Changing a minibinder against an archaeal N-acetyltransferase domain

The target is an N-acetyltransferase domain-containing protein from unclassified Candidatus Bathyarchaeota, and the starting design is a 66-residue minibinder. All structures and binding effects described here come from computation, not experiment.

Target sequence: MIVTKKRVNSQILYTILEIGSNETIGKATVTENHHTVRIHTIYIKPEFRGRGYGEKLMKIILEDFGDRPIFLSTHYGGVRFFRKYGFKPEVERSSNYSTLIGMVREP

Starting design: MKKILDFMEVDPSKVSFSLIEELPDEKIYKASGVPLIVVVDKDGNLHGFDSDPDIGPENLTFPANQ

Backbone model:
Amino acid sequence: MIVTKKRVNSQILYTILEIGSNETIGKATVTENHHTVRIHTIYIKPEFRGRGYGEKLMKIILEDFGDRPIFLSTHYGGVRFFRKYGFKPEVERSSNYSTLIGMVREP
Amino acid sequence: MKKILDFMEVDPSKVSFSLIEELPDEKIYKASGVPLIVVVDKDGNLHGFDSDPDIGPENLTFPANQ
């Protein structure tokens, strides 16, 4: 696989491409501030899922930004994945008003 | 919704969305034609999630423009 990084202002776009075909395997977008980082998207195309690409993309992001607190918002189904990389829920409860869960990874 | 489909490189003409749940602070839509759930929060942010239980989670958050 090939990984490209493209920065526009405070946002970085990661793209994973399949060698030979140049087909997009997945993408991620990250916003970098002075002290913190937020993952907005991390996406693997359905036909490439279950092959470890999500882990590879996450590890690349952590190599770049693992020295800073990293924040994201996810659905309850996503918590299991992000916990594997040191993310923990910001609050201990689900909300009656929202199914979204904020998570943070401390450096 | 078009922002998420464009990011996913999915043809928008092949996808429709149905409101499947409404909470006080969010609306939850399920896509046809692609394994996608979209949550629209009260600020207009879009949060896309995979509706396929067989793979690891993914996160598609698109902040509303300022």

The binder lays its fifth strand along the target strand that runs from His40 to Ile44, with binder Asn59 and Thr61 pairing backbone to backbone with target Ile42 and His40. On the binder's first helix, Phe7 rests against target Lys27, Thr41 and Tyr43. Binder Glu9 forms salt bridges with target Lys27 and Lys45, while binder Asp50 and Glu58 pair with target Arg49. Further contacts reach the target stretch from Tyr97 to Leu100.

Each step is compared with the parent sequence, meaning the best design so far.

Following M8S and E58M together, predicted binding to the target is reduced. In the parent sequence, binder Met8 and Glu58 both lean on target Tyr43, and Glu58 also pairs with target Arg49. Serine offers much less greasy surface than methionine, and Met58 has no charge. The variant cannot be placed with confidence, however, and neither change can be singled out.

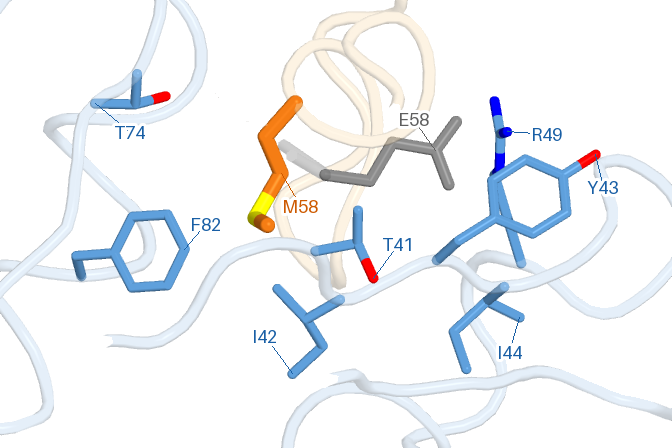
E58M near target Tyr43 and Arg49, with the old side chain in gray, the new one in orange and target residues in blue. In every panel, a dashed line is a polar contact in that particular model; the description keeps to bonds found in a majority of the models.

Under N59S, computed affinity holds steady. Binder Asn59, in the fifth strand, hydrogen-bonds to target Thr74 and packs against Thr74 and Phe82. Serine gives up these contacts but keeps the bonds to the backbone of target Ile42 and Ser73, which suggests that a smaller polar residue can do the essential work. The parent sequence stays.

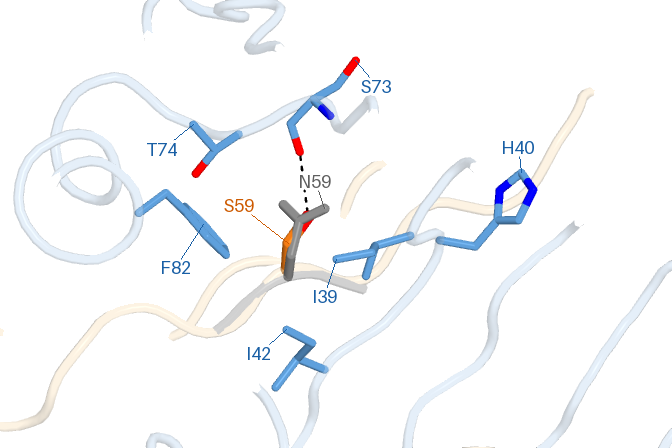
N59S with target Ile42, Ser73, Thr74 and Phe82.

The E58P variant is expected to bind on par with the parent sequence, and it is not adopted. Proline cannot make the salt bridge with target Arg49, but it packs against both Arg49 and Tyr43. The charge pair appears replaceable, as is common where water competes for the charged groups.

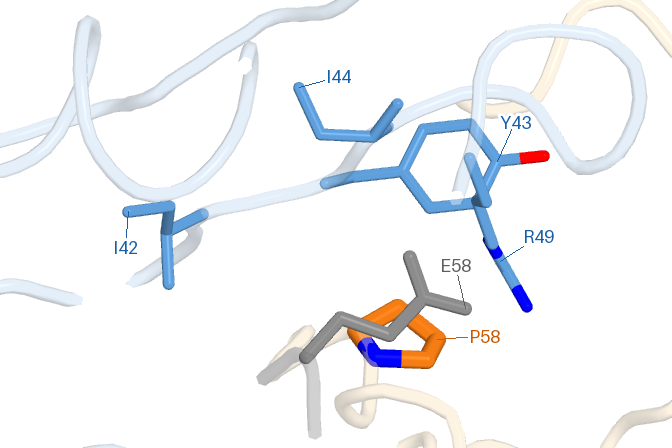
E58P with target Tyr43 and Arg49.

If D25N and E58I go ahead, the variant is expected to match the parent sequence, which therefore stays. In a binder loop, Asn25 still touches target Tyr97 but lacks the backbone hydrogen bond that Asp25 makes to it. Binder Ile58, like proline, trades the salt bridge for packing on target Arg49 while keeping Tyr43.

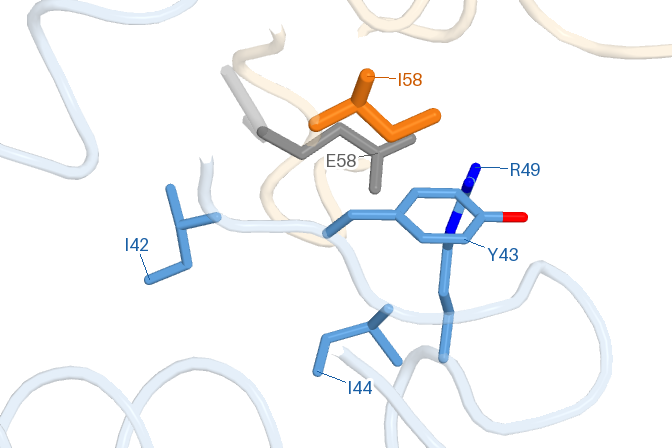
E58I with target Tyr43 and Arg49.

The next change is D41N, and its modelled effect is a looser hold on the target. Binder Asp41, in the third strand, only grazes target Leu100, and the variant has no reliable pose. The contacts do not explain the loss, though the acid may help to organize the binder itself.

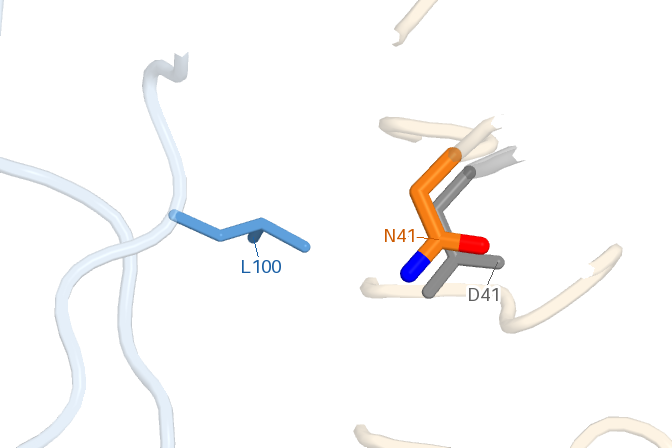
D41N with target Leu100.

In this binder, P24Q does not alter predicted binding and is set aside. Binder Pro24 packs on target Tyr97, whereas glutamine scarcely reaches it, and neighboring Leu23 and Asp25 lose contacts with Tyr97 too. This loop seems to contribute little.

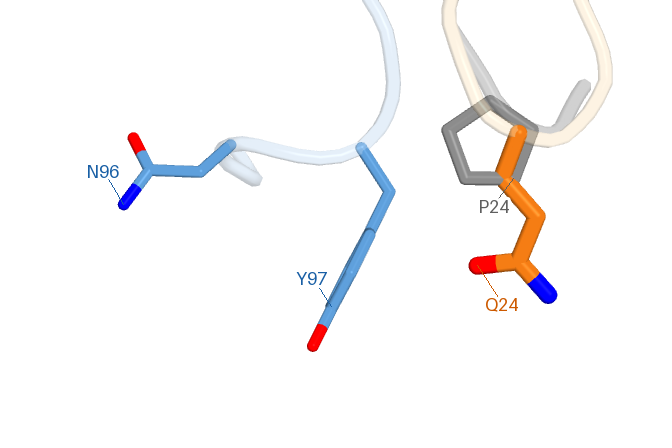
P24Q with target Asn96 and Tyr97.

Following F7Y and E58I together, predicted binding is enhanced, and the variant becomes the parent sequence. Binder Tyr7 keeps the contacts of phenylalanine with target Lys27, Thr41 and Tyr43 and adds hydrogen bonds to Thr29 and Thr41. A hydroxyl on the ring suits a surface lined with threonines. Binder Ile58 packs on target Tyr43, and binder Met8 gains a backbone hydrogen bond to the same residue. Since E58I brings no gain alongside D25N, tyrosine is the likelier cause, but it is never tested alone.

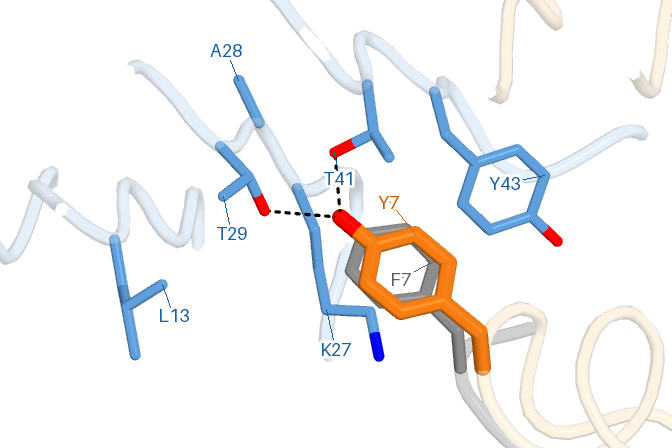
F7Y with target Lys27, Thr29, Thr41 and Tyr43.

Under H47L and I55R, computed affinity goes down sharply. In the parent sequence, His47 in the fourth strand touches target Leu100, and loop residue Ile55 lies against target Arg49. An arginine at 55 could be repelled by Arg49, or leucine could disturb the binder's sheet. With two changes and no trustworthy pose, the cause remains open.

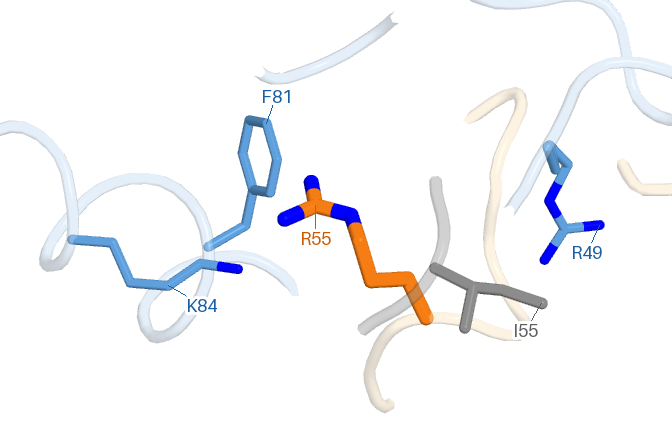
I55R, with the variant laid onto the earlier design's pose, near target Arg49, Phe81 and Lys84.

The Y7I variant is predicted to bind more weakly than the parent sequence. Isoleucine makes only glancing contact with target Lys27, Thr41 and Tyr43, and the hydrogen bonds of binder Tyr7 disappear. Hydrophobicity alone seems insufficient here, probably because it takes a broad ring to span these residues.

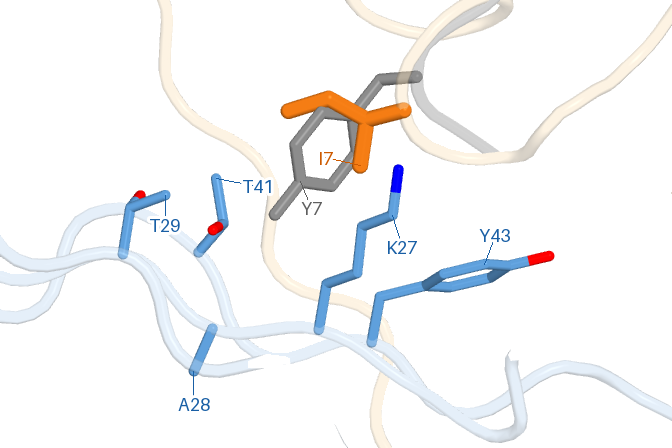
Y7I with target Lys27, Thr29, Thr41 and Tyr43.

If D54A goes ahead, the variant is expected to equal the parent sequence, so Asp54 stays. This binder loop residue forms a salt bridge with target Arg80, while alanine makes no lasting contact. Here is another charge pair that appears to add little.

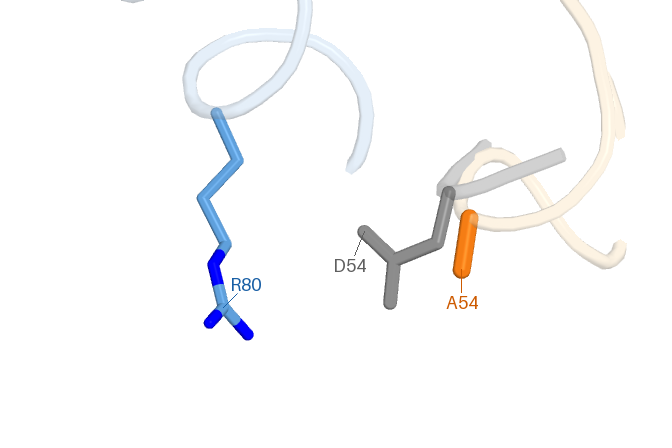
D54A with target Arg80.

With the change I55Q, the modelled hold on the target is tighter, and the variant becomes the parent sequence. Binder Gln55 packs on target Arg49 as isoleucine does and adds a backbone-to-backbone hydrogen bond with Gly50. Because that bond involves no side chain, glutamine may help indirectly, by letting the binder's loop settle against the target's.

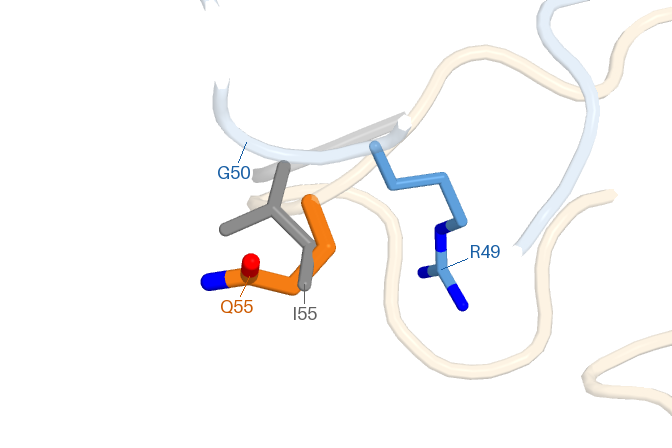
I55Q with target Arg49 and Gly50.

In this binder, Q55D leaves predicted binding unaltered, and glutamine is retained. Binder Asp55 leaves target Arg49 and Gly50 and hydrogen-bonds to the backbone of target Arg51, Gly52, Gly54 and Glu55. Glycine-rich loops often cradle negative groups in this way. The new bonds may only offset the lost contacts and the cost of stripping water from an acid.

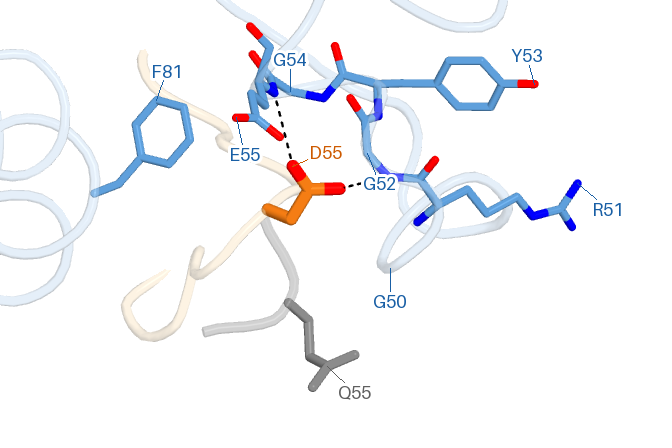
Q55D, with the old binder laid onto the new pose, by the target segment from Gly50 to Glu55.

Following T61S, computed binding is unchanged, and the parent sequence stays. Either residue at this position in the binder's fifth strand pairs with target His40 through the backbone, so the methyl group of threonine appears dispensable.

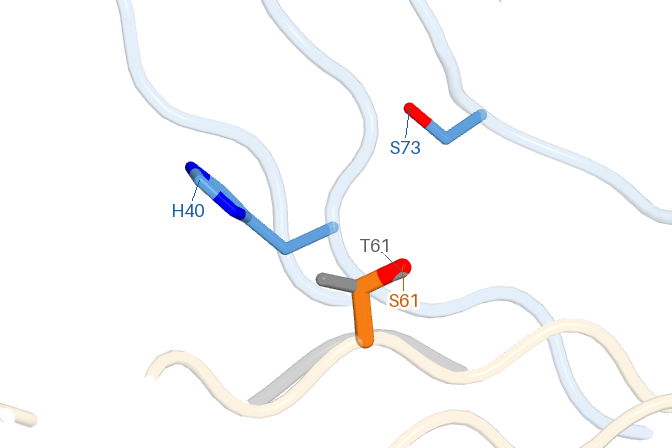
T61S with target His40 and Ser73.

Under P57L, predicted affinity goes up substantially, and the variant becomes the parent sequence. Binder Pro57, in the fifth strand, packs against target Ile42, Ile44 and Phe81 and pairs with the Ile44 backbone. Leucine keeps all of this and also reaches target Gly54. Its longer, branched side chain probably fills the hydrophobic hollow more completely. The gain comes even though binder Gln55 loses its contacts with target Arg49 and Gly50.

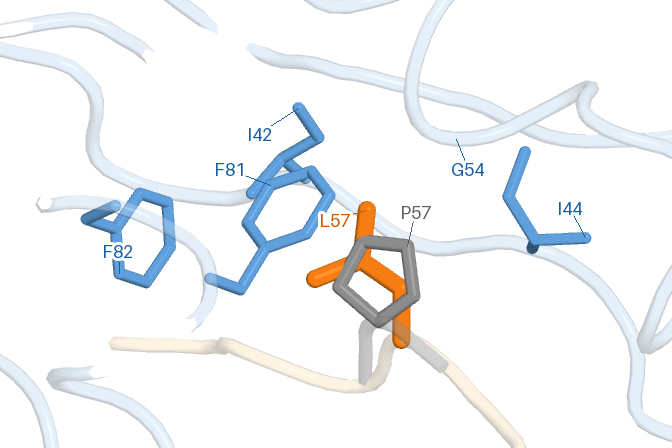
P57L with target Ile42, Ile44, Gly54 and Phe81.

The E9R variant is predicted to be a weaker binder than the parent sequence. Binder Glu9, in the loop after the first helix, bridges target Lys27 and Lys45. Arginine removes both salt bridges and puts a positive charge beside Lys27. Reversing a charge is harsher than removing it, so the loss may reflect repulsion as well as the missing bridges.

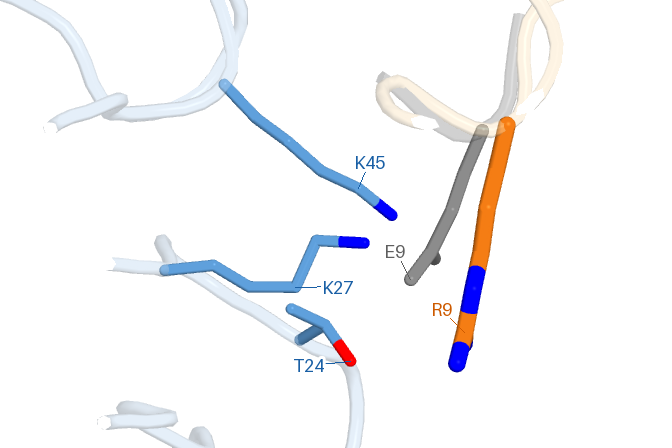
E9R with target Thr24, Lys27 and Lys45.

If P35D goes ahead, the parent sequence is expected to remain by far the better binder. Binder loop residue Pro35 packs against target Pro46 and Arg49, and aspartate exchanges this for a salt bridge with Arg49. The charge pair apparently cannot replace the nonpolar contact, and the loop may also miss the rigidity of proline.

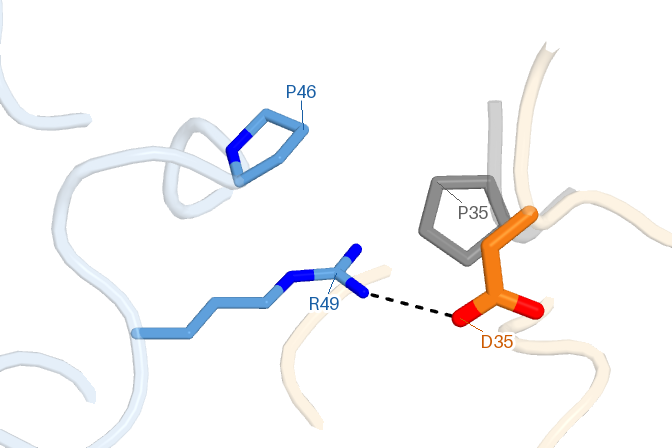
P35D with target Pro46 and Arg49.

For the change N59M, the modelled hold is much looser. Binder Met59 keeps the backbone pairing with target Ile42 and packs on Ile39, Thr41, Leu72 and Phe82, but loses the hydrogen bonds to Ser73 and Thr74. Nearby, binder Leu57 slips off target Ile42 and Gly54. Serine is tolerated at 59 without the Thr74 bond, so the likelier problems are the lost Ser73 bond and the extra bulk.

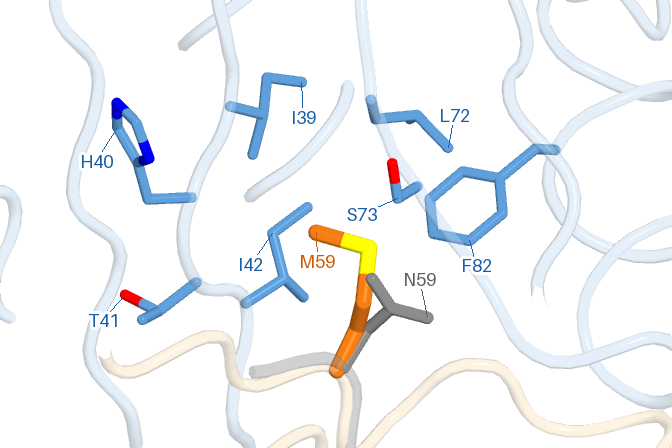
N59M with target Ile39, Thr41, Leu72, Ser73 and Phe82.

In this binder, V39A and F62W together greatly reduce predicted binding. Val39, in the binder's third strand, only brushes target His75 and Thr99, and alanine makes no stable contact. In the fifth strand, Trp62 packs on target Thr41 just as Phe62 does. These small differences do not account for the result, which may instead reflect disturbed packing within the binder from either change.

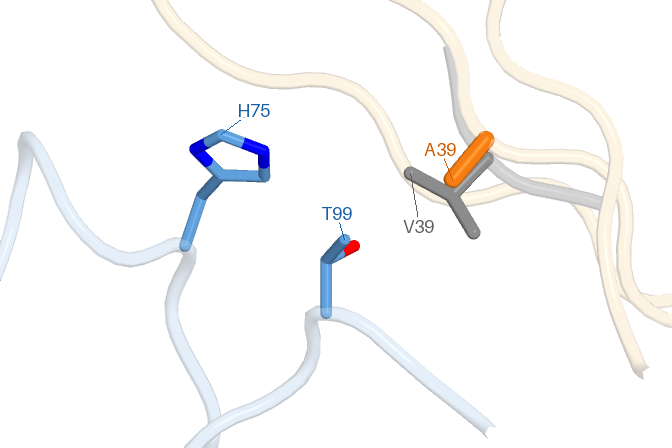
V39A with target His75 and Thr99.

The best design overall is the one reached with P57L. It carries F7Y, I55Q, P57L and E58I, has a confidently modelled interface, and is predicted to bind far better than the starting design.

Final design: MKKILDYMEVDPSKVSFSLIEELPDEKIYKASGVPLIVVVDKDGNLHGFDSDPDQGLINLTFPANQ

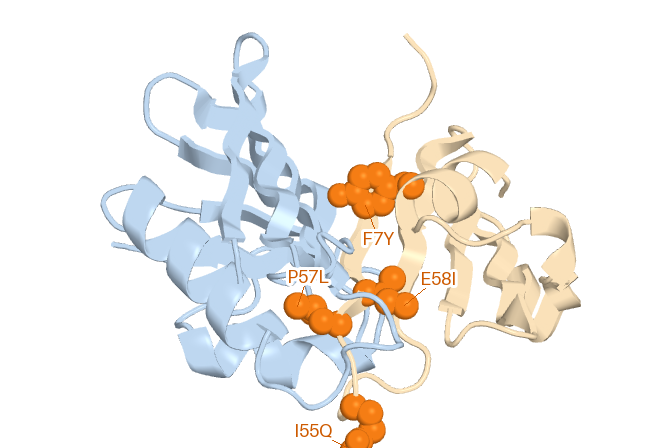
The whole final complex, with the target in pale blue, the binder in pale orange and the side chains that differ from the start as orange spheres.

For this target, the predictions favor a binder strand that pairs with the backbone of His40, Ile42 and Ile44. On that strand, position 57 is best served by a hydrophobic side chain such as leucine, reaching among target Ile42, Ile44, Gly54 and Phe81. Position 59 suits a small polar residue that can bond to the target Ser73 backbone, while 58 accepts nonpolar packing on target Tyr43 and 61 takes threonine or serine. Beside the strand, the models favor an aromatic ring at binder position 7, probably tyrosine, an acid at 9 facing target Lys27 and Lys45, and proline at 35. Glutamine or aspartate suits 55, although Gln55 makes no steady target contact in the final model.

The predictions argue against a positive charge at binder position 9, methionine at 59, isoleucine at 7 and aspartate at 35. They also advise care with lightly contacting strand residues such as binder Asp41, and with the paired changes at 8 and 58, 47 and 55, and 39 and 62. The binder loop around 24 and the salt bridges to target Arg80 and from binder position 58 appear to matter little, so close packing along the paired strand looks more promising than added charge pairs.